A tryptophan on one of the target's strands marked our site, with an arginine nearby and a stretch of proline, valine and leucine side chains beyond. The target was a DUF393 domain-containing protein from a Rhodospirillaceae bacterium, and the binder was a nanobody.

The target: MEKTCETVTYYNGACPVCRAGIAQTRRQAEAKGADGMAWIDVSQDPGVLDPLGLQLDPVKKRLHVLDADGTMQIGVDAAITLWRAIPGQGWKARVVSTPGIYHLGRLWYDHVLAPALFWWNRRNGR

The starting nanobody: QVKLQESGGGLVQPGGSLRLSCASSVPISSFLVVGWYRQAPGKQRELVAGIFSSGKTFYADSVKGRFTISRDDAKNTVFLQMNSLTTEDTAVYYCNAYKVYKDEAYFYWGQGTQVTVSS

Predicted starting complex, target first:
Amino acid sequence: MEKTCETVTYYNGACPVCRAGIAQTRRQAEAKGADGMAWIDVSQDPGVLDPLGLQLDPVKKRLHVLDADGTMQIGVDAAITLWRAIPGQGWKARVVSTPGIYHLGRLWYDHVLAPALFWWNRRNGR
Amino acid sequence: QVKLQESGGGLVQPGGSLRLSCASSVPISSFLVVGWYRQAPGKQRELVAGIFSSGKTFYADSVKGRFTISRDDAKNTVFLQMNSLTTEDTAVYYCNAYKVYKDEAYFYWGQGTQVTVSS
Repeated sequence: MEKTCETVTYYNGACPVCRAGIAQTRRQAEAKGADGMAWIDVSQDPGVLDPLGLQLDPVKKRLHVLDADGTMQIGVDAAITLWRAIPGQGWKARVVSTPGIYHLGRLWYDHVLAPALFWWNRRNGR
Repeated sequence: QVKLQESGGGLVQPGGSLRLSCASSVPISSFLVVGWYRQAPGKQRELVAGIFSSGKTFYADSVKGRFTISRDDAKNTVFLQMNSLTTEDTAVYYCNAYKVYKDEAYFYWGQGTQVTVSS
């Protein structure tokens, strides 16, 4: 039986921090029986991004999640999408979606976390 | 096993219309996105329009308002209605289907259909 995935996460598997975070999130989803999720490591086959119109470096810099509506969610929005898709983690999505918290989270993610990890990975040939 | 067959291309005058069809050998509901791409001679292939299994559509800015993508799941076919064509729309148009299964991405391309807009 072939099953179409509704939520697809594109991540940089060459990044140890990114890989570990995705592995933990995947384990949580599997433990709760979440269905319709897929996890694609763009470091192994960047060509998977071509039909989506995406370039490799932006995807390596920030997490990209294609949601069930067909919208590419990026960064904090990608995390929110994953939390909403995993049973028992919707509370995280609600907290981070609170306007004050959301904007601070976006600022931190976009200007601190993502650039730091991207630069670190770039220095290590990742 | 997955085969995409484009049809409906041809020669048309500026201002004219064409309707492209992309027939799939498998249910189009099994794809995450079905889209149309085009490639003019000497240019990179560019996205024209796409339609998700949900029915949500998207278009390149250059064709927005002139082209309409639609799907008919019962016929396993995706359509691209092209109106108000100009010579700049001349290209080979390709159907592309994108699917993710067991953490692997699969993409399928048709052979392409030539669209020529010439007076």

Nothing here was measured: the structures were computed, and every verdict on binding was inferred from them. I numbered each chain sequentially, without an antibody scheme.

At the start, the binder's CDR3 supplied most of the interface. Its D103 lay against that tryptophan, W39, hydrogen-bonded to its backbone and formed a salt bridge with target R26. Binder Y98 hydrogen-bonded to target Y10 and the V48 backbone, and joined V100, A105 and F107 in covering the target's V8, I40, V48, P51 and L52. From the other loops, binder L32 and F52 met target L66.

Each mutant was built on the best nanobody so far, which I call the template.

## Mutant 1: L32V and S53K

With L32V in CDR1 and S53K in CDR2, the nanobody was predicted to bind better. Valine kept leucine's contact with target L66, while lysine brushed target A68, D69 and G70, where serine had made no lasting contact. Neither swap could be credited alone, and both entered the template.

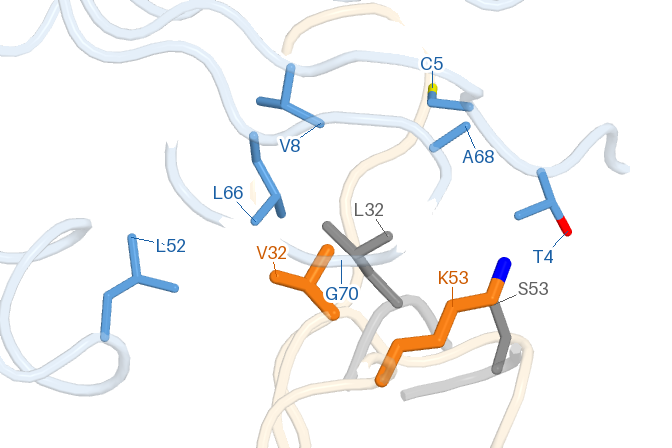
L32V and S53K, with old side chains gray, new ones orange, and target residues including L66, A68 and G70 blue. These views use one predicted model apiece and draw its polar contacts as dashes; the text goes by what most predictions agree on, which may be fewer bonds.

## Mutant 2: E104R

Reversing a CDR3 charge with E104R left predicted binding about the same. Neither side chain engaged the target steadily, which probably explained the indifference. The template kept its glutamate.

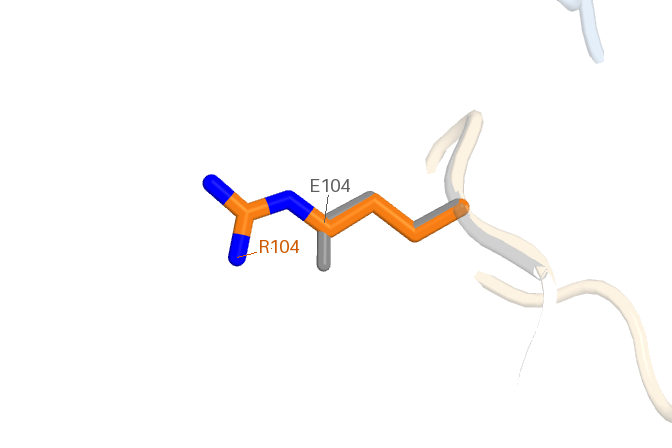
E104R, with no target residue near enough to draw.

## Mutant 3: F52T and Y101W

The mutant carrying F52T in CDR2 and Y101W in CDR3 was predicted to bind worse. Phenylalanine had covered target L52 and L66, whereas threonine rested on target G70. The ring at 101 moved from target E2 to K3. Uncovering the leucines was a plausible cost, though the swaps were not separated, and both were dropped.

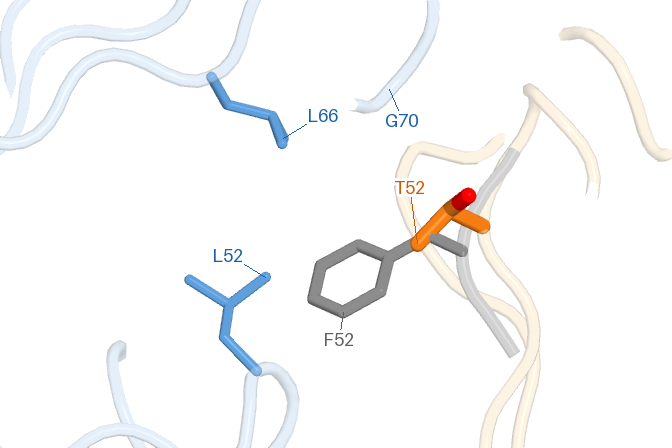
F52T beside target L52, L66 and G70.

## Mutant 4: N96L

N96L, at the base of CDR3, was predicted to bind better. Asparagine had only grazed target P51, and leucine settled against it, perhaps a better match for the nonpolar ring. Binder K99 lost its salt bridge to target E2, and Y101 left that residue too. The swap joined the template.

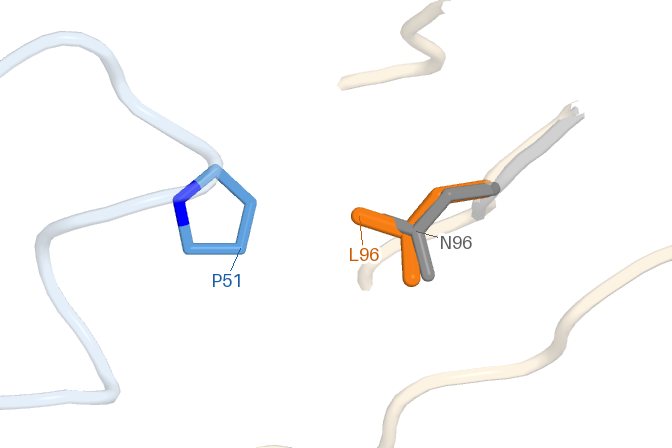
N96L beside target P51.

## Mutant 5: V32N

Back in CDR1, V32N gave better predicted binding and was carried forward. Both side chains lay against target L66, so the local contact did not explain the gain. Elsewhere, binder K53 settled on target D69 and the K102 backbone bonded to target E6, while binder V33 left target P51 and L52.

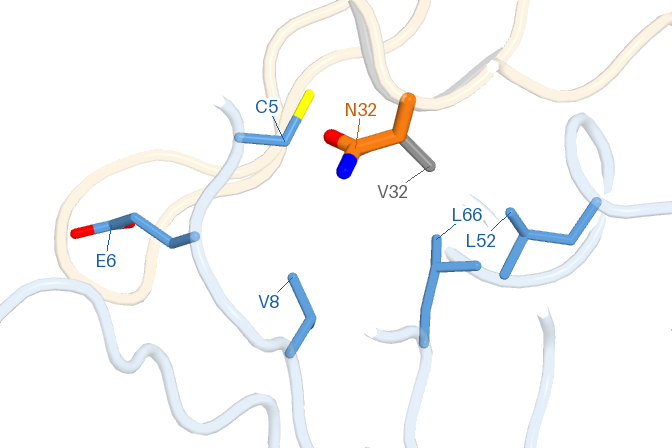
V32N among target C5, E6, V8, L52 and L66.

## Mutant 6: S54G and K56E

Two CDR2 swaps, S54G and K56E, made little difference to predicted binding. Serine had hydrogen-bonded to the backbone of target D69 and G70, and glycine reached both through its own backbone. Position 56 had no steady partner either way. Neither swap was kept.

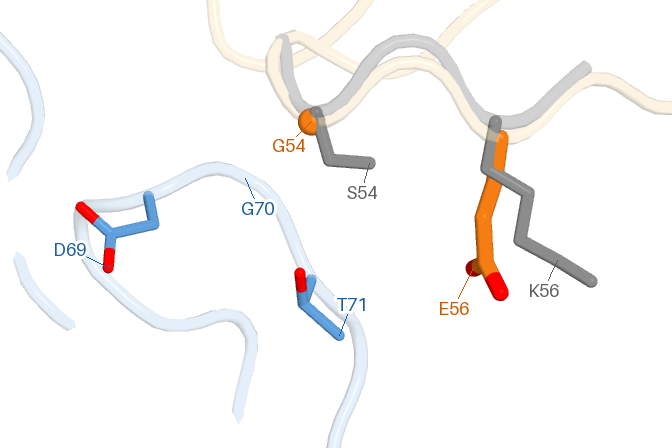
S54G and K56E near target D69, G70 and T71.

## Mutant 7: Y101G

Y101G in CDR3 was predicted to bind far worse and was discarded. Tyrosine had merely skimmed target E6, and glycine made only glancing contacts. However, binder S30 and K99 gained contacts near the target's N-terminus, while K53 lost target A68 and D69, and K102 lost target E6. Glycine's flexibility may have let the loops rearrange.

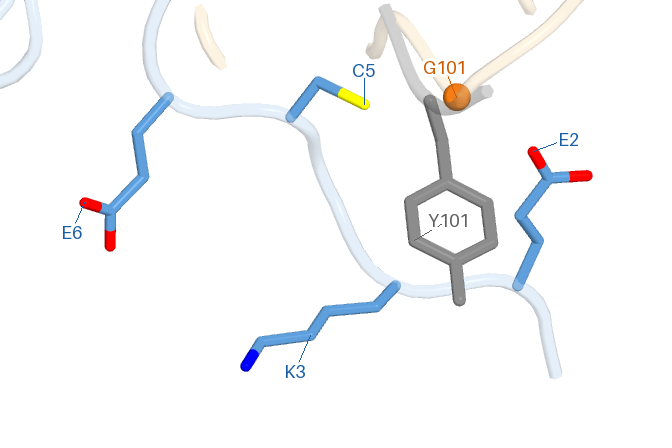
Y101G with target E2, K3, C5 and E6.

## Mutant 8: S54G

On its own, S54G was predicted to bind about as well as the template, which stood. Backbone bonds to target D69 and G70 again stood in for serine's contacts, suggesting that its hydroxyl was dispensable.

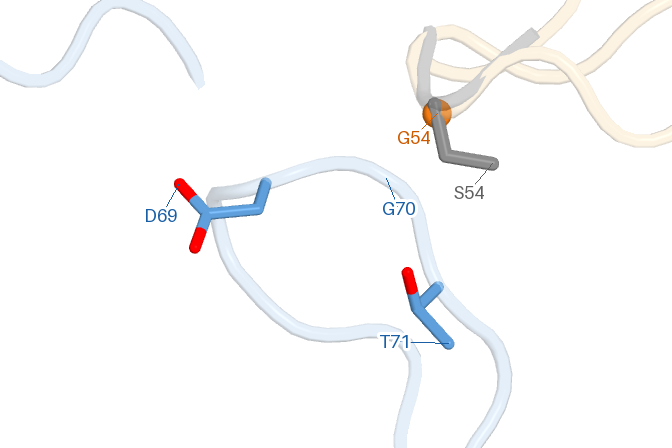
S54G beside target D69, G70 and T71.

## Mutant 9: F52Q

The single CDR2 swap F52Q made predicted binding far worse. Glutamine gave up target L52 and L66 and only brushed target G70, T71 and M72. A flexible amide apparently could not replace a broad hydrophobic ring over two leucines, so phenylalanine stayed.

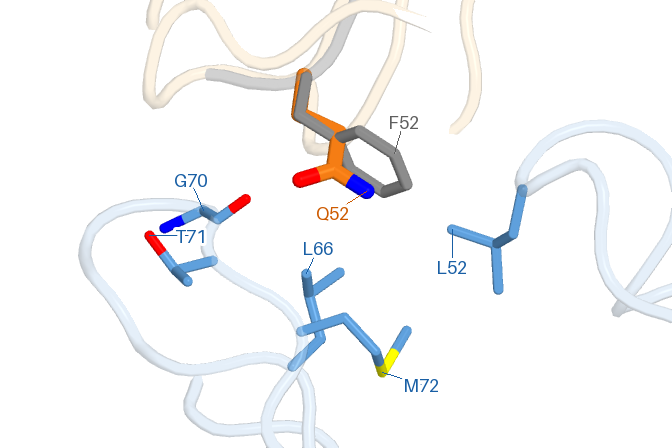
F52Q with target L52, L66, G70, T71 and M72.

## Mutant 10: L96N and E104R

Combining the reversion L96N with E104R left the prediction essentially level, and the template unchanged. Contact with target P51 loosened, while position 104 grazed target I40 with either charge. Leucine's earlier advantage did not reappear here, and the contacts did not say why.

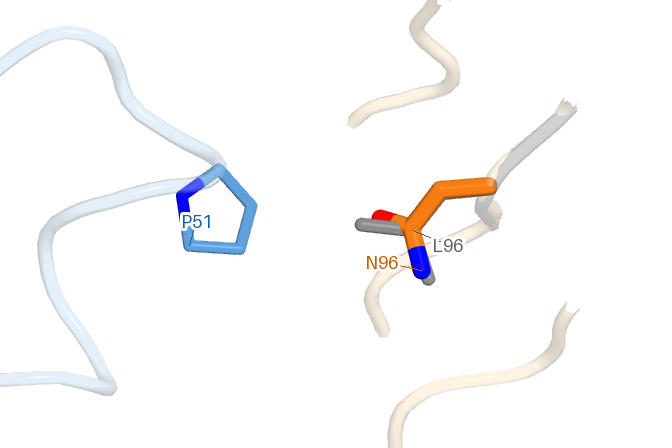
L96N beside target P51.

## Mutant 11: K99W

With K99W in CDR3, the nanobody was predicted to bind far worse. Lysine had no steady partner in this template, and tryptophan lay across target M1, E2 and T4. Yet binder K53 lost target A68 and D69, and K102 lost target E6. The new contacts may have displaced more useful ones. Lysine was retained.

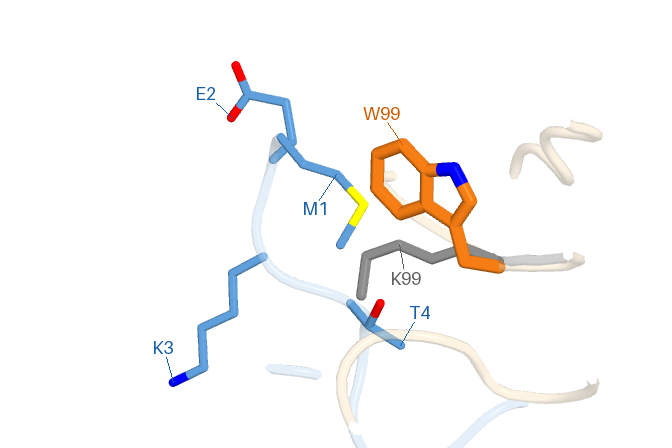
K99W with target M1, E2, K3 and T4.

## Mutant 12: F31W and F52V

Pairing F31W in CDR1 with F52V in CDR2 gave far worse predicted binding, and neither was adopted. Position 31 lost a faint touch on target C5, and valine sat on target G70 instead of L52 and L66. Binder K53 and S54 also lost hydrogen bonds. This fitted the other swaps at 52, although F31W may have contributed.

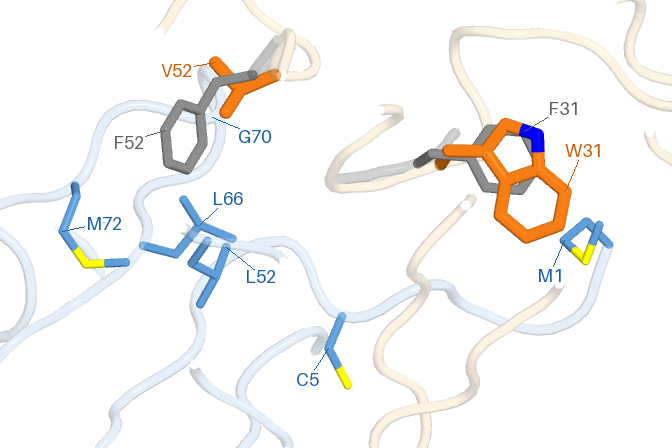
F31W and F52V with target residues including C5, L52, L66 and G70.

## Mutant 13: K56E

K56E alone was predicted to bind much like the template and was set aside. Neither lysine nor glutamate held a target residue, so charge seemed to matter little at this CDR2 position.

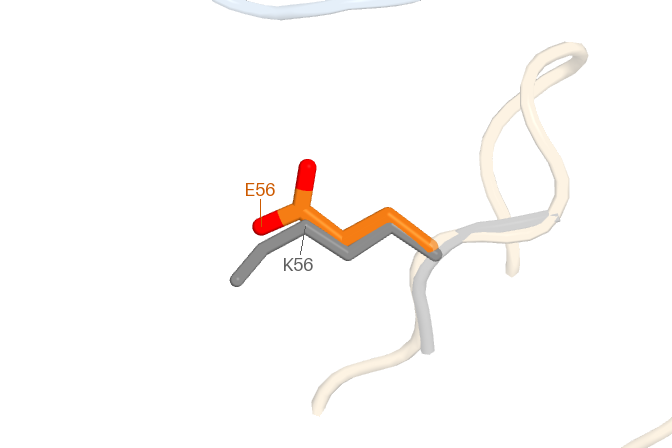
K56E, with no target residue within drawing range.

## Mutant 14: S54G and L96N

Predicted binding held steady with S54G and L96N together. Glycine kept backbone bonds to target D69 and G70, and asparagine only skimmed target P51. The template stayed, though its L96 again looked replaceable.

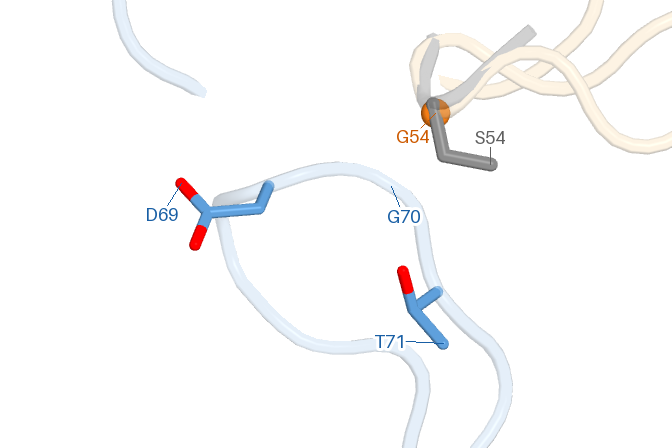
S54G near target D69, G70 and T71.

## Mutant 15: S54V

S54V brought no clear change in predicted binding and was not kept. Valine lost serine's hydrogen bond to target G70 but still leaned on that residue and preserved the backbone bond to target D69.

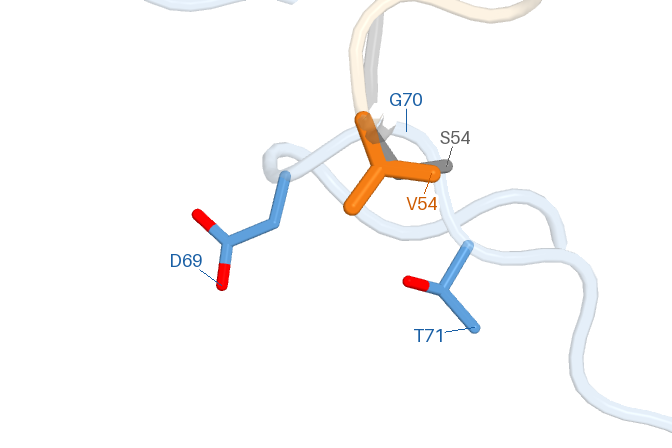
S54V beside target D69, G70 and T71.

## Mutant 16: F58Y

The CDR2 mutant F58Y was predicted to bind about equally well. Both rings rested on target L52 and G53, and tyrosine added a hydrogen bond to the target's P51 backbone. That bond may only have repaid the cost of taking a hydroxyl out of water. Phenylalanine remained.

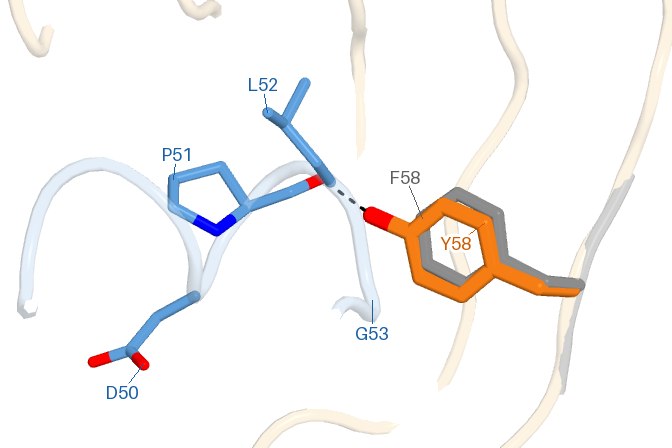
F58Y with target D50, P51, L52 and G53.

## Mutant 17: S30Q and N32D

Together, the CDR1 swaps S30Q and N32D made predicted binding worse and were dropped. Serine had rested on target M1 and K3, whereas glutamine just reached target T4. Aspartate kept target L66, but binder K53 came off target D69 and K102 lost target E6, even as K99 regained its salt bridge. A charge beside leucine may have been costly, though either swap could have been responsible.

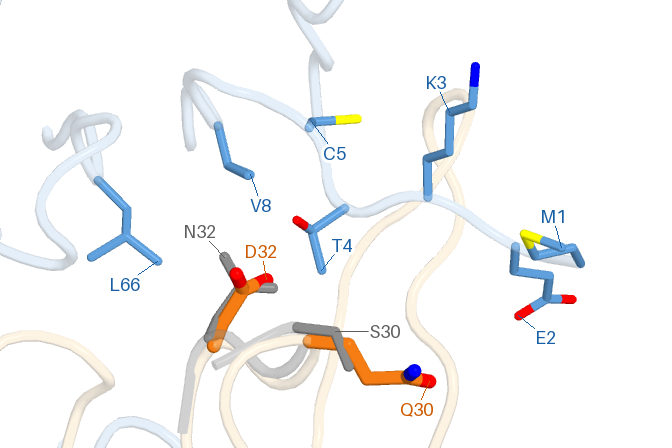
S30Q and N32D with target residues including M1, K3, T4 and L66.

## What the target favored

The best design was mutant 5, which differed from the start by L32N, S53K and N96L and was predicted to bind far better, with a confidently modelled interface.

Its sequence: QVKLQESGGGLVQPGGSLRLSCASSVPISSFNVVGWYRQAPGKQRELVAGIFKSGKTFYADSVKGRFTISRDDAKNTVFLQMNSLTTEDTAVYYCLAYKVYKDEAYFYWGQGTQVTVSS

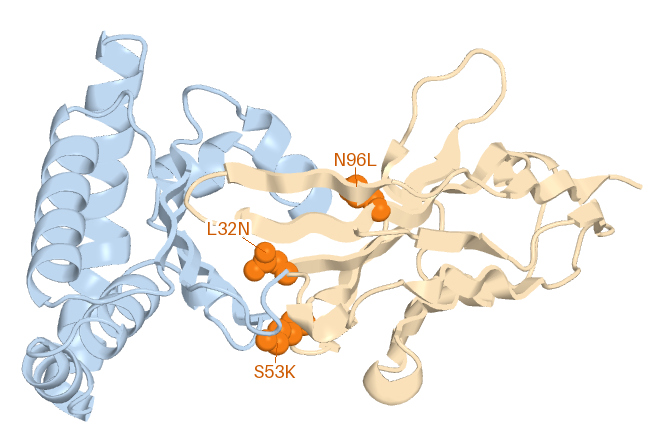
The final complex, with the target pale blue, the binder pale orange, and the side chains from L32N, S53K and N96L as orange spheres.

Most clearly, the predictions favored a large hydrophobic ring at binder position 52, over target L52 and L66. Around it, binder F58, L96, Y98, V100, A105 and F107 covered the largely nonpolar surface, while Y98 bonded to target Y10 and D103 to target R26 and W39. Of these, only 58 and 96 were varied: the first accepted either phenylalanine or tyrosine, and leucine's benefit at the second depended on context.

Beside the target's A68 to G70 turn, the favored design had lysine at binder position 53 and backbone bonding at 54, where serine, glycine and valine all served. Neutral asparagine did best at 32, and positions 56 and 104 tolerated either charge. The predictions argued against small or polar residues at 52, glycine at 101 and tryptophan at 99, and against gaining contacts at the target's N-terminus at the expense of that turn.